User: What surface does this antibody Fv cover on MTBMA_c00490, an uncharacterized protein from Methanothermobacter marburgensis?

Target: MEVFDMKSFLGDEVIVRQSSGYSCGPAALATVLRNLGVHCSEAELAELAGTDESGTTMYGLILAATSKGVSARGVRMEISDLRRNHIAFVRYGDTAHYTVVLSVDDRNITLADPAMGRIRIRRDIFSKIFTGNVLVVEREED

Starting design: VH: QVQLQESGPGLVKPSQTLSLTCSFSGFSLSTSAYSVGWIRQPSGKGLEWLAHIYWDDDKKYNPSLKSRLTISKDTSKNQVSLKITSVTAADTAVYFCARTKFMINLFDSWGQGTLVTVSS VL: DIQMTQSTSSLSASVGDRVTITCRASQSIDFFLNWYQQKPGKAVKLLIYWADVLESGVPSRFSGSGSGTDYTLTISSLQQEDFATYFCQQSLSSPWTFGQGTKLEIK

This is the structural model for those sequences.
Amino acid sequence: MEVFDMKSFLGDEVIVRQSSGYSCGPAALATVLRNLGVHCSEAELAELAGTDESGTTMYGLILAATSKGVSARGVRMEISDLRRNHIAFVRYGDTAHYTVVLSVDDRNITLADPAMGRIRIRRDIFSKIFTGNVLVVEREED
Amino acid sequence: QVQLQESGPGLVKPSQTLSLTCSFSGFSLSTSAYSVGWIRQPSGKGLEWLAHIYWDDDKKYNPSLKSRLTISKDTSKNQVSLKITSVTAADTAVYFCARTKFMINLFDSWGQGTLVTVSS
Amino acid sequence: DIQMTQSTSSLSASVGDRVTITCRASQSIDFFLNWYQQKPGKAVKLLIYWADVLESGVPSRFSGSGSGTDYTLTISSLQQEDFATYFCQQSLSSPWTFGQGTKLEIK
């Protein structure tokens, strides 16, 4: 199985794709918010998060999520802690990227990736780029 | 099947503009999944990255050559083009185009290359 | 710019030998080091990426190691088809730079 299998788009999730090279954070957040029943555009979230050509901070994403009425927090995790709808922060060289976890099994992680769409990556390869930083977004209870 | 094929003029006179085209299949630049770059190799020498273009039309150039390079794409034709102005004998090389994915800048599929000779 | 140096430009070996090819970066590139194989007149082939991850379809006799500034490509039992030139490349930051190459000649 290839690390970068771009043809594994089988699934029923709506994935918000990034509209620019620096909008992966807002796109990832839009995907998770849709899964929580909160509909907003990548563009709205980019404005709320303070997204610019250098990207989006996790604090900016927390502020954007909070202004849409959900709770959000940054948490450090191991890969075994990752769950559906966690937004993982990854770093590849000079490139920082946000990606949405769909599932984790013994060997693989399935992602709703703002850049690549639905992809599956081996855990040992993901561990090379995973920073351990995760944005957790939850609906607030009344 | 991912395939890339370079085409170029073969022979160019000094001071002229070198134009290259990369035609590819098996992937597209219509979404954020892929990008294409140009690498060259003078005879018997190493590889030199020249330029790169992303799906959103963002471009990166090797700083040592930036003033002479122009990269562009035609997404509907699955083509990427490179122009090098004011060529000299130092620009004689085999020119490759290559794909990267996930914006990670490792070249996972290459064309077979096209030789360009700059000769007076 | 990050300069990549392959101190050995040419190496001779026999089929069955264990071969190592080295690559040094002018500054730490963490693990963002890739290895490529080039045979005369052919497209370049990605072998190893991120120091030690074997590309799909590449024979298991190829392996990579290293971190920081020093990296190696190892062929555990050289085969006749491994006659080629091998390049390292850093993918940490642009410009994406390559080593000069190490030509492996089969005796």

Expert: It covers loops around target G21, G93 and A115, the strand residue Y92, the N-terminal segment, and a helix bearing I125, K128 and I129. All structures and binding effects here are computed, not measured. HC and LC mark the binder's heavy and light chains, each numbered sequentially. The reference is the best design so far.

User: Does HC F102Y + LC L92S outperform the starting design at binding?

Expert: Yes, it is predicted to, and it becomes the reference. HC F102 only grazes target M116, whereas tyrosine rests against G21 and hydrogen-bonds to its backbone. LC 92 trades packing on target G93 for a backbone-to-backbone hydrogen bond with D94. Either new bond could help, but this pair alone cannot separate them.

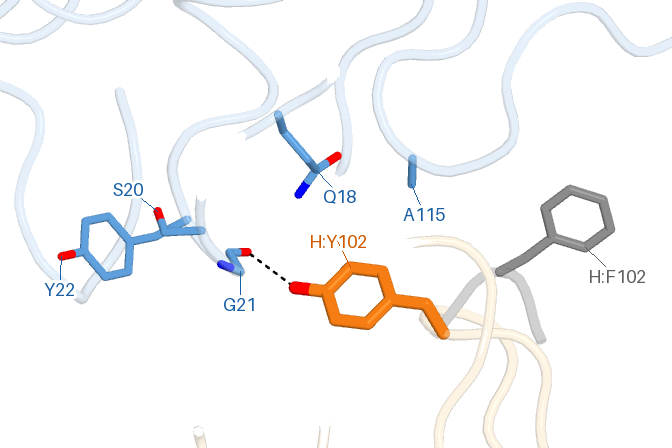
HC F102Y near target G21 and A115, with the old binder laid onto the new pose, the old side chain gray, the new one orange and target residues blue. Here and below, any dashes link polar atoms that lie close in one sampled model; the discussion ignores those that don't recur across predictions.

User: My budget only covers variants that improve binding. Does HC Y102W + HC M103T qualify?

Expert: It doesn't; predicted binding goes down slightly. Tryptophan lies against target G21 and A115 but lacks the tyrosine's hydrogen bond. HC M103 touches target Y92, T95, H97 and A115, while the shorter threonine keeps only Y92, adding a backbone hydrogen bond. Either loss may explain the dip.

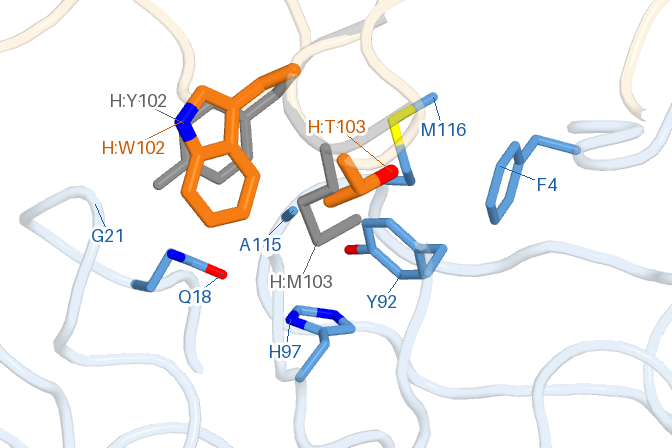
HC Y102W + HC M103T with target G21, Y92, H97 and A115.

User: HC A33W + HC Y34L: keep or toss?

Expert: Toss; modelled binding worsens. Tryptophan presses on target M6 and M116, which alanine only brushes, while leucine gives up the tyrosine's faint M6 contact. Elsewhere, HC W55 loses target S19 and S20, so the added bulk may shift the binder.

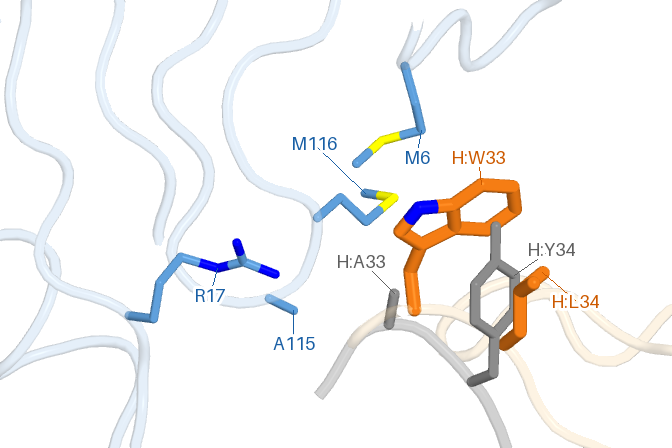
HC A33W + HC Y34L with target M6, R17 and M116.

User: Predict the consequence of HC Y102F for target engagement.

Expert: Probably no change in computed engagement, so the reference stays. Phenylalanine loses the hydrogen bond to target G21 but sits against Q18, G21 and A115. The hydroxyl seems dispensable, which points to LC L92S as the likelier source of the earlier gain.

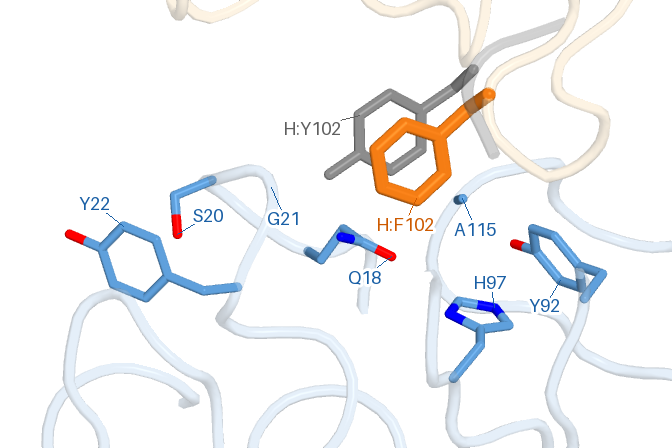
HC Y102F with target Q18, G21 and A115.

User: Does HC K101L + HC Y102H reduce the binder's hold on the target?

Expert: No, the predicted hold becomes slightly firmer, and both mutations enter the reference. Leucine retains the lysine's contact with target M116, while histidine leaves G21 for A115. An uncharged, greasy side chain may suit methionine better, though neither mutation is tested alone.

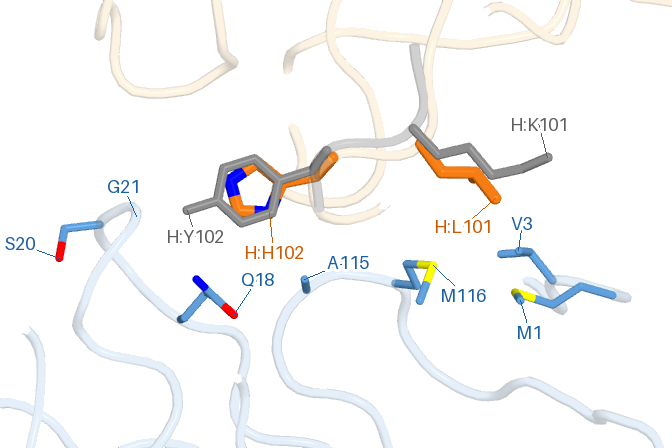
HC K101L + HC Y102H with target G21, A115 and M116.

User: Is the HC I104G variant a stronger or weaker binder than the reference?

Expert: Stronger, by prediction, and it is carried forward. Isoleucine leans on target M1 and Y92, whereas glycine hardly reaches Y92. Its neighbours gain, however: HC H102 hydrogen-bonds to target Y92, and HC M103 meets M116. Removing the branched side chain may give this loop the room or flexibility to settle.

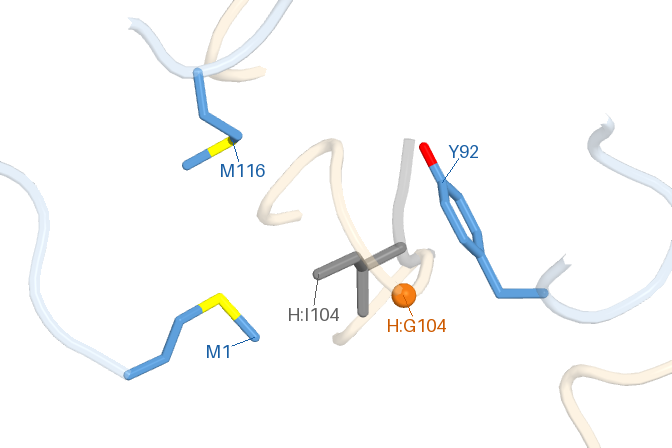
HC I104G with target M1, Y92 and M116.

User: Does HC S32A outperform the reference at binding?

Expert: Yes, slightly, in the predictions, making it the new reference. Serine hydrogen-bonds to target R17 and the backbone of P114 and A115. Alanine gives up those bonds, stays against A115 and adds Q18, while HC T31 takes over the bond to R17. That handover may be why the hydroxyl can go.

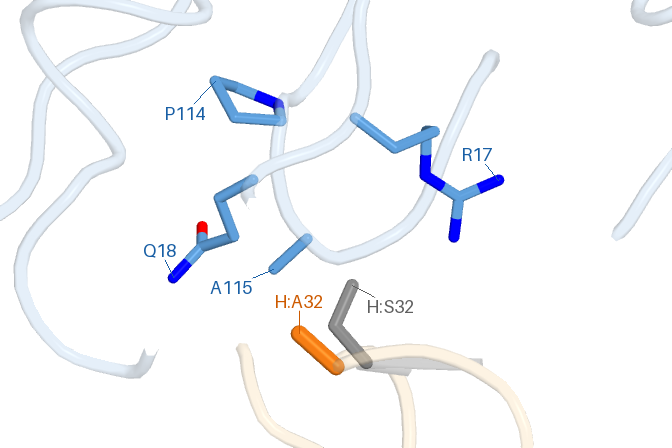
HC S32A with target R17, Q18, P114 and A115.

User: Does HC T31E + LC S92Q earn a place in my budget for improved binders?

Expert: It doesn't; expected binding is flat. Threonine touches and hydrogen-bonds to target R17, but glutamate finds no lasting partner despite its complementary charge. Glutamine preserves the backbone bond with target D94, adds another bond to it and contacts G93. Loss and gain may cancel.

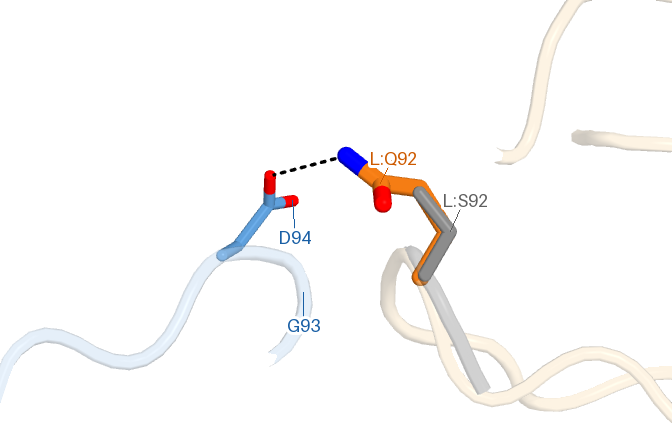
LC S92Q with target G93 and D94.

User: HC N105V: keep or toss, binding-wise?

Expert: Toss; predicted binding worsens. Asparagine lies against target Y92 and hydrogen-bonds to T95, while valine holds neither. HC H102 also loses its backbone bond to target Y92. The polar amide appears to help anchor this loop.

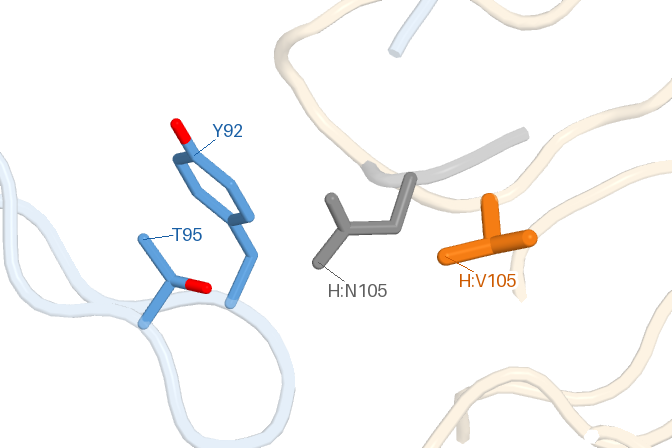
HC N105V with target Y92 and T95.

User: What should HC A32S + LC F32Y do to target engagement?

Expert: Engagement is predicted to weaken, so neither is kept. Serine regains its earlier hydrogen bonds, but HC T31 stops packing against target R17. Tyrosine keeps the phenylalanine's contacts with target Y92 and G93 and bonds to the backbone of R91 and G93. Undoing the alanine may account for part of the drop; extra hydrogen bonds evidently guarantee nothing.

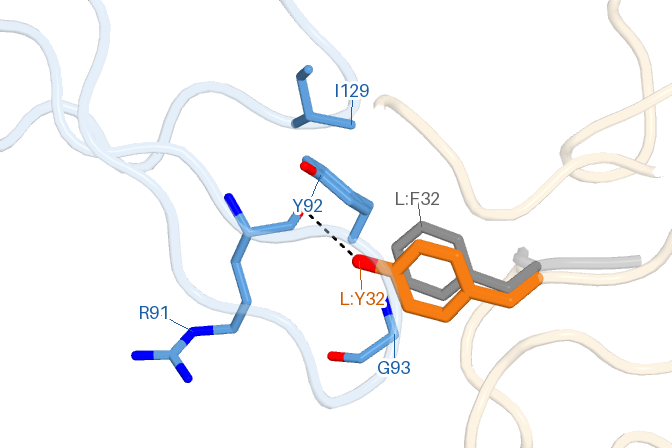
LC F32Y with target R91, Y92 and G93.

User: Does HC N105H + LC F32Y loosen the hold on the target?

Expert: Yes, the modelled hold is greatly reduced. Histidine merely skims target D94 and T95, losing the asparagine's Y92 contact and T95 bond. Tyrosine keeps the ring's packing and adds a bond to the G93 backbone, while HC T31 lets go of target R17. Losing asparagine is a plausible cause, given the valine result, but tyrosine may contribute.

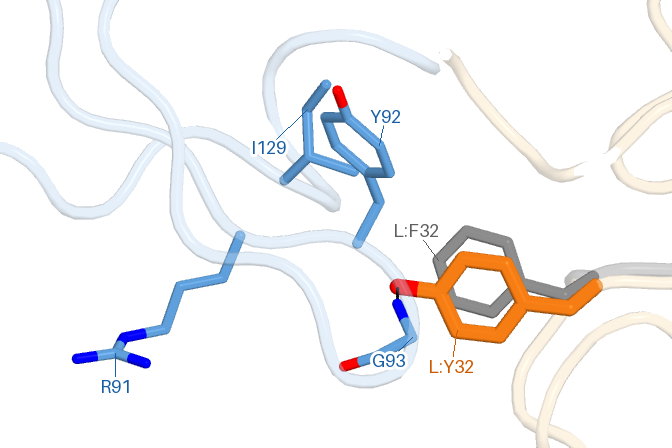
LC F32Y near target Y92 and G93, with the old binder laid onto the new pose.

User: Is HC A33Y + LC F31W stronger or weaker than the reference?

Expert: Weaker, as computed. Tyrosine preserves the alanine's backbone bond with target A115 and its M116 contact, and also reaches D5. Tryptophan stays on target K128, as phenylalanine does, and adds a bond to its backbone. HC T31 loses its packing against target R17, but the contacts do not clearly explain the decline.

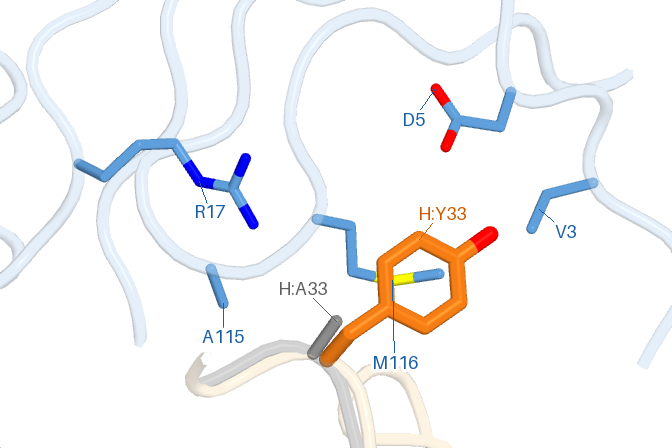
HC A33Y with target D5, A115 and M116.

User: Does LC W50D outperform the reference?

Expert: No, it is predicted to underperform by a wide margin. Tryptophan covers target I125, K128 and I129 on the helix. With aspartate, the binder cannot be placed reliably, so its new contacts are unknown. A small charged group presumably cannot replace a broad ring on this largely nonpolar patch, even beside a lysine.

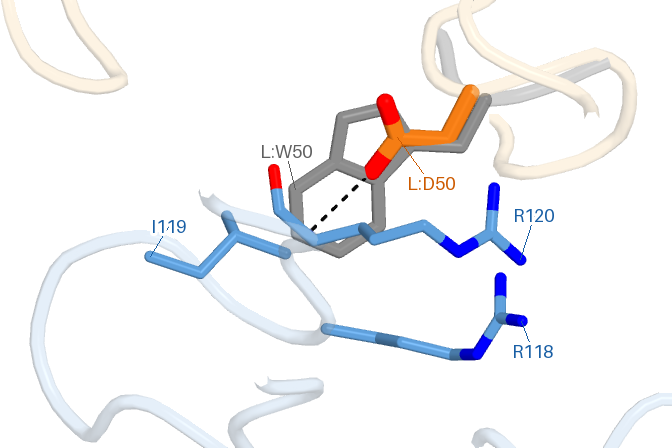
LC W50D with target R118, I119 and R120, the old binder laid onto the new pose.

User: If I pay only for better binding, does LC S91T qualify?

Expert: It doesn't; predicted binding is about the same. Serine and threonine both just brush target G93, so the extra methyl seems to have little to engage. Elsewhere, contacts with target M6 appear while some with M116 and Y92 disappear.

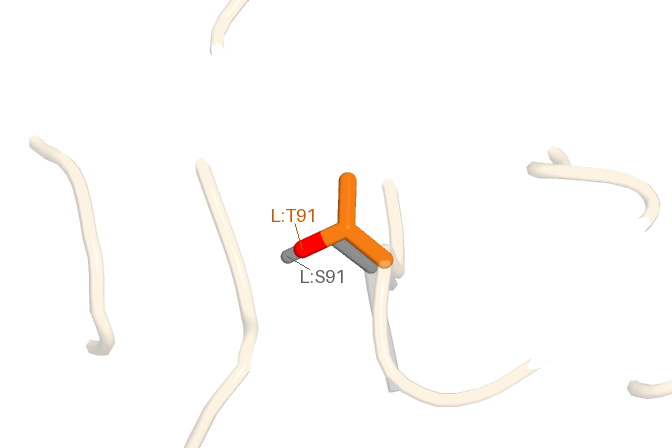
LC S91T, with no target residue close enough to be drawn.

User: Which design comes out best overall?

Expert: The one carrying HC S32A + HC K101L + HC F102H + HC I104G + LC L92S. It is predicted to bind far better than the start, and its interface is modelled with confidence.

Final design: VH: QVQLQESGPGLVKPSQTLSLTCSFSGFSLSTAAYSVGWIRQPSGKGLEWLAHIYWDDDKKYNPSLKSRLTISKDTSKNQVSLKITSVTAADTAVYFCARTLHMGNLFDSWGQGTLVTVSS VL: DIQMTQSTSSLSASVGDRVTITCRASQSIDFFLNWYQQKPGKAVKLLIYWADVLESGVPSRFSGSGSGTDYTLTISSLQQEDFATYFCQQSSSSPWTFGQGTKLEIK

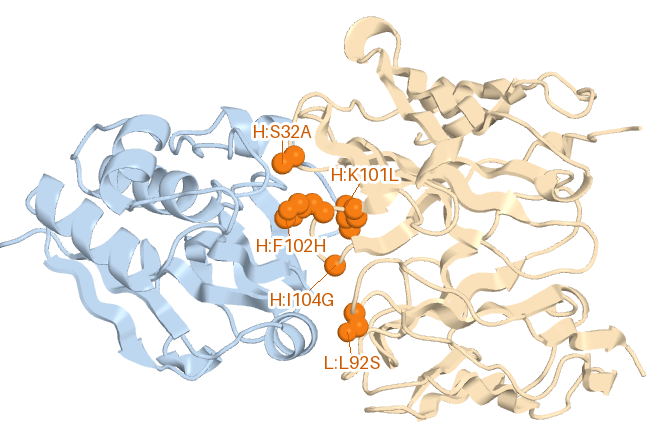
The whole final complex, with the target pale blue, the binder pale orange and side chains that differ from the start as orange spheres.

User: What does this target want from a binder?

Expert: The predictions favor a broad aromatic at LC 50 against the target helix, flanked by LC F31, LC V53 and a salt bridge from LC D52 to target K128. Along target Y92 to T95, they favor the amide of HC N105, the ring of LC F32, and an LC 92 residue, such as serine, whose backbone bonds to D94.

Around target A115 and M116, they favor small alanines at HC 32 and 33, with HC T31 holding target R17. HC L101 and HC H102 bring a slight benefit as a pair, HC M103 supplies long nonpolar reach, and glycine at HC 104 seems to let its neighbours fit.

They argue against aspartate at LC 50 and valine at HC 105. Bulky rings at HC 33, histidine at HC 105 and tyrosine at LC 32 also look best avoided, though each appears only alongside another mutation.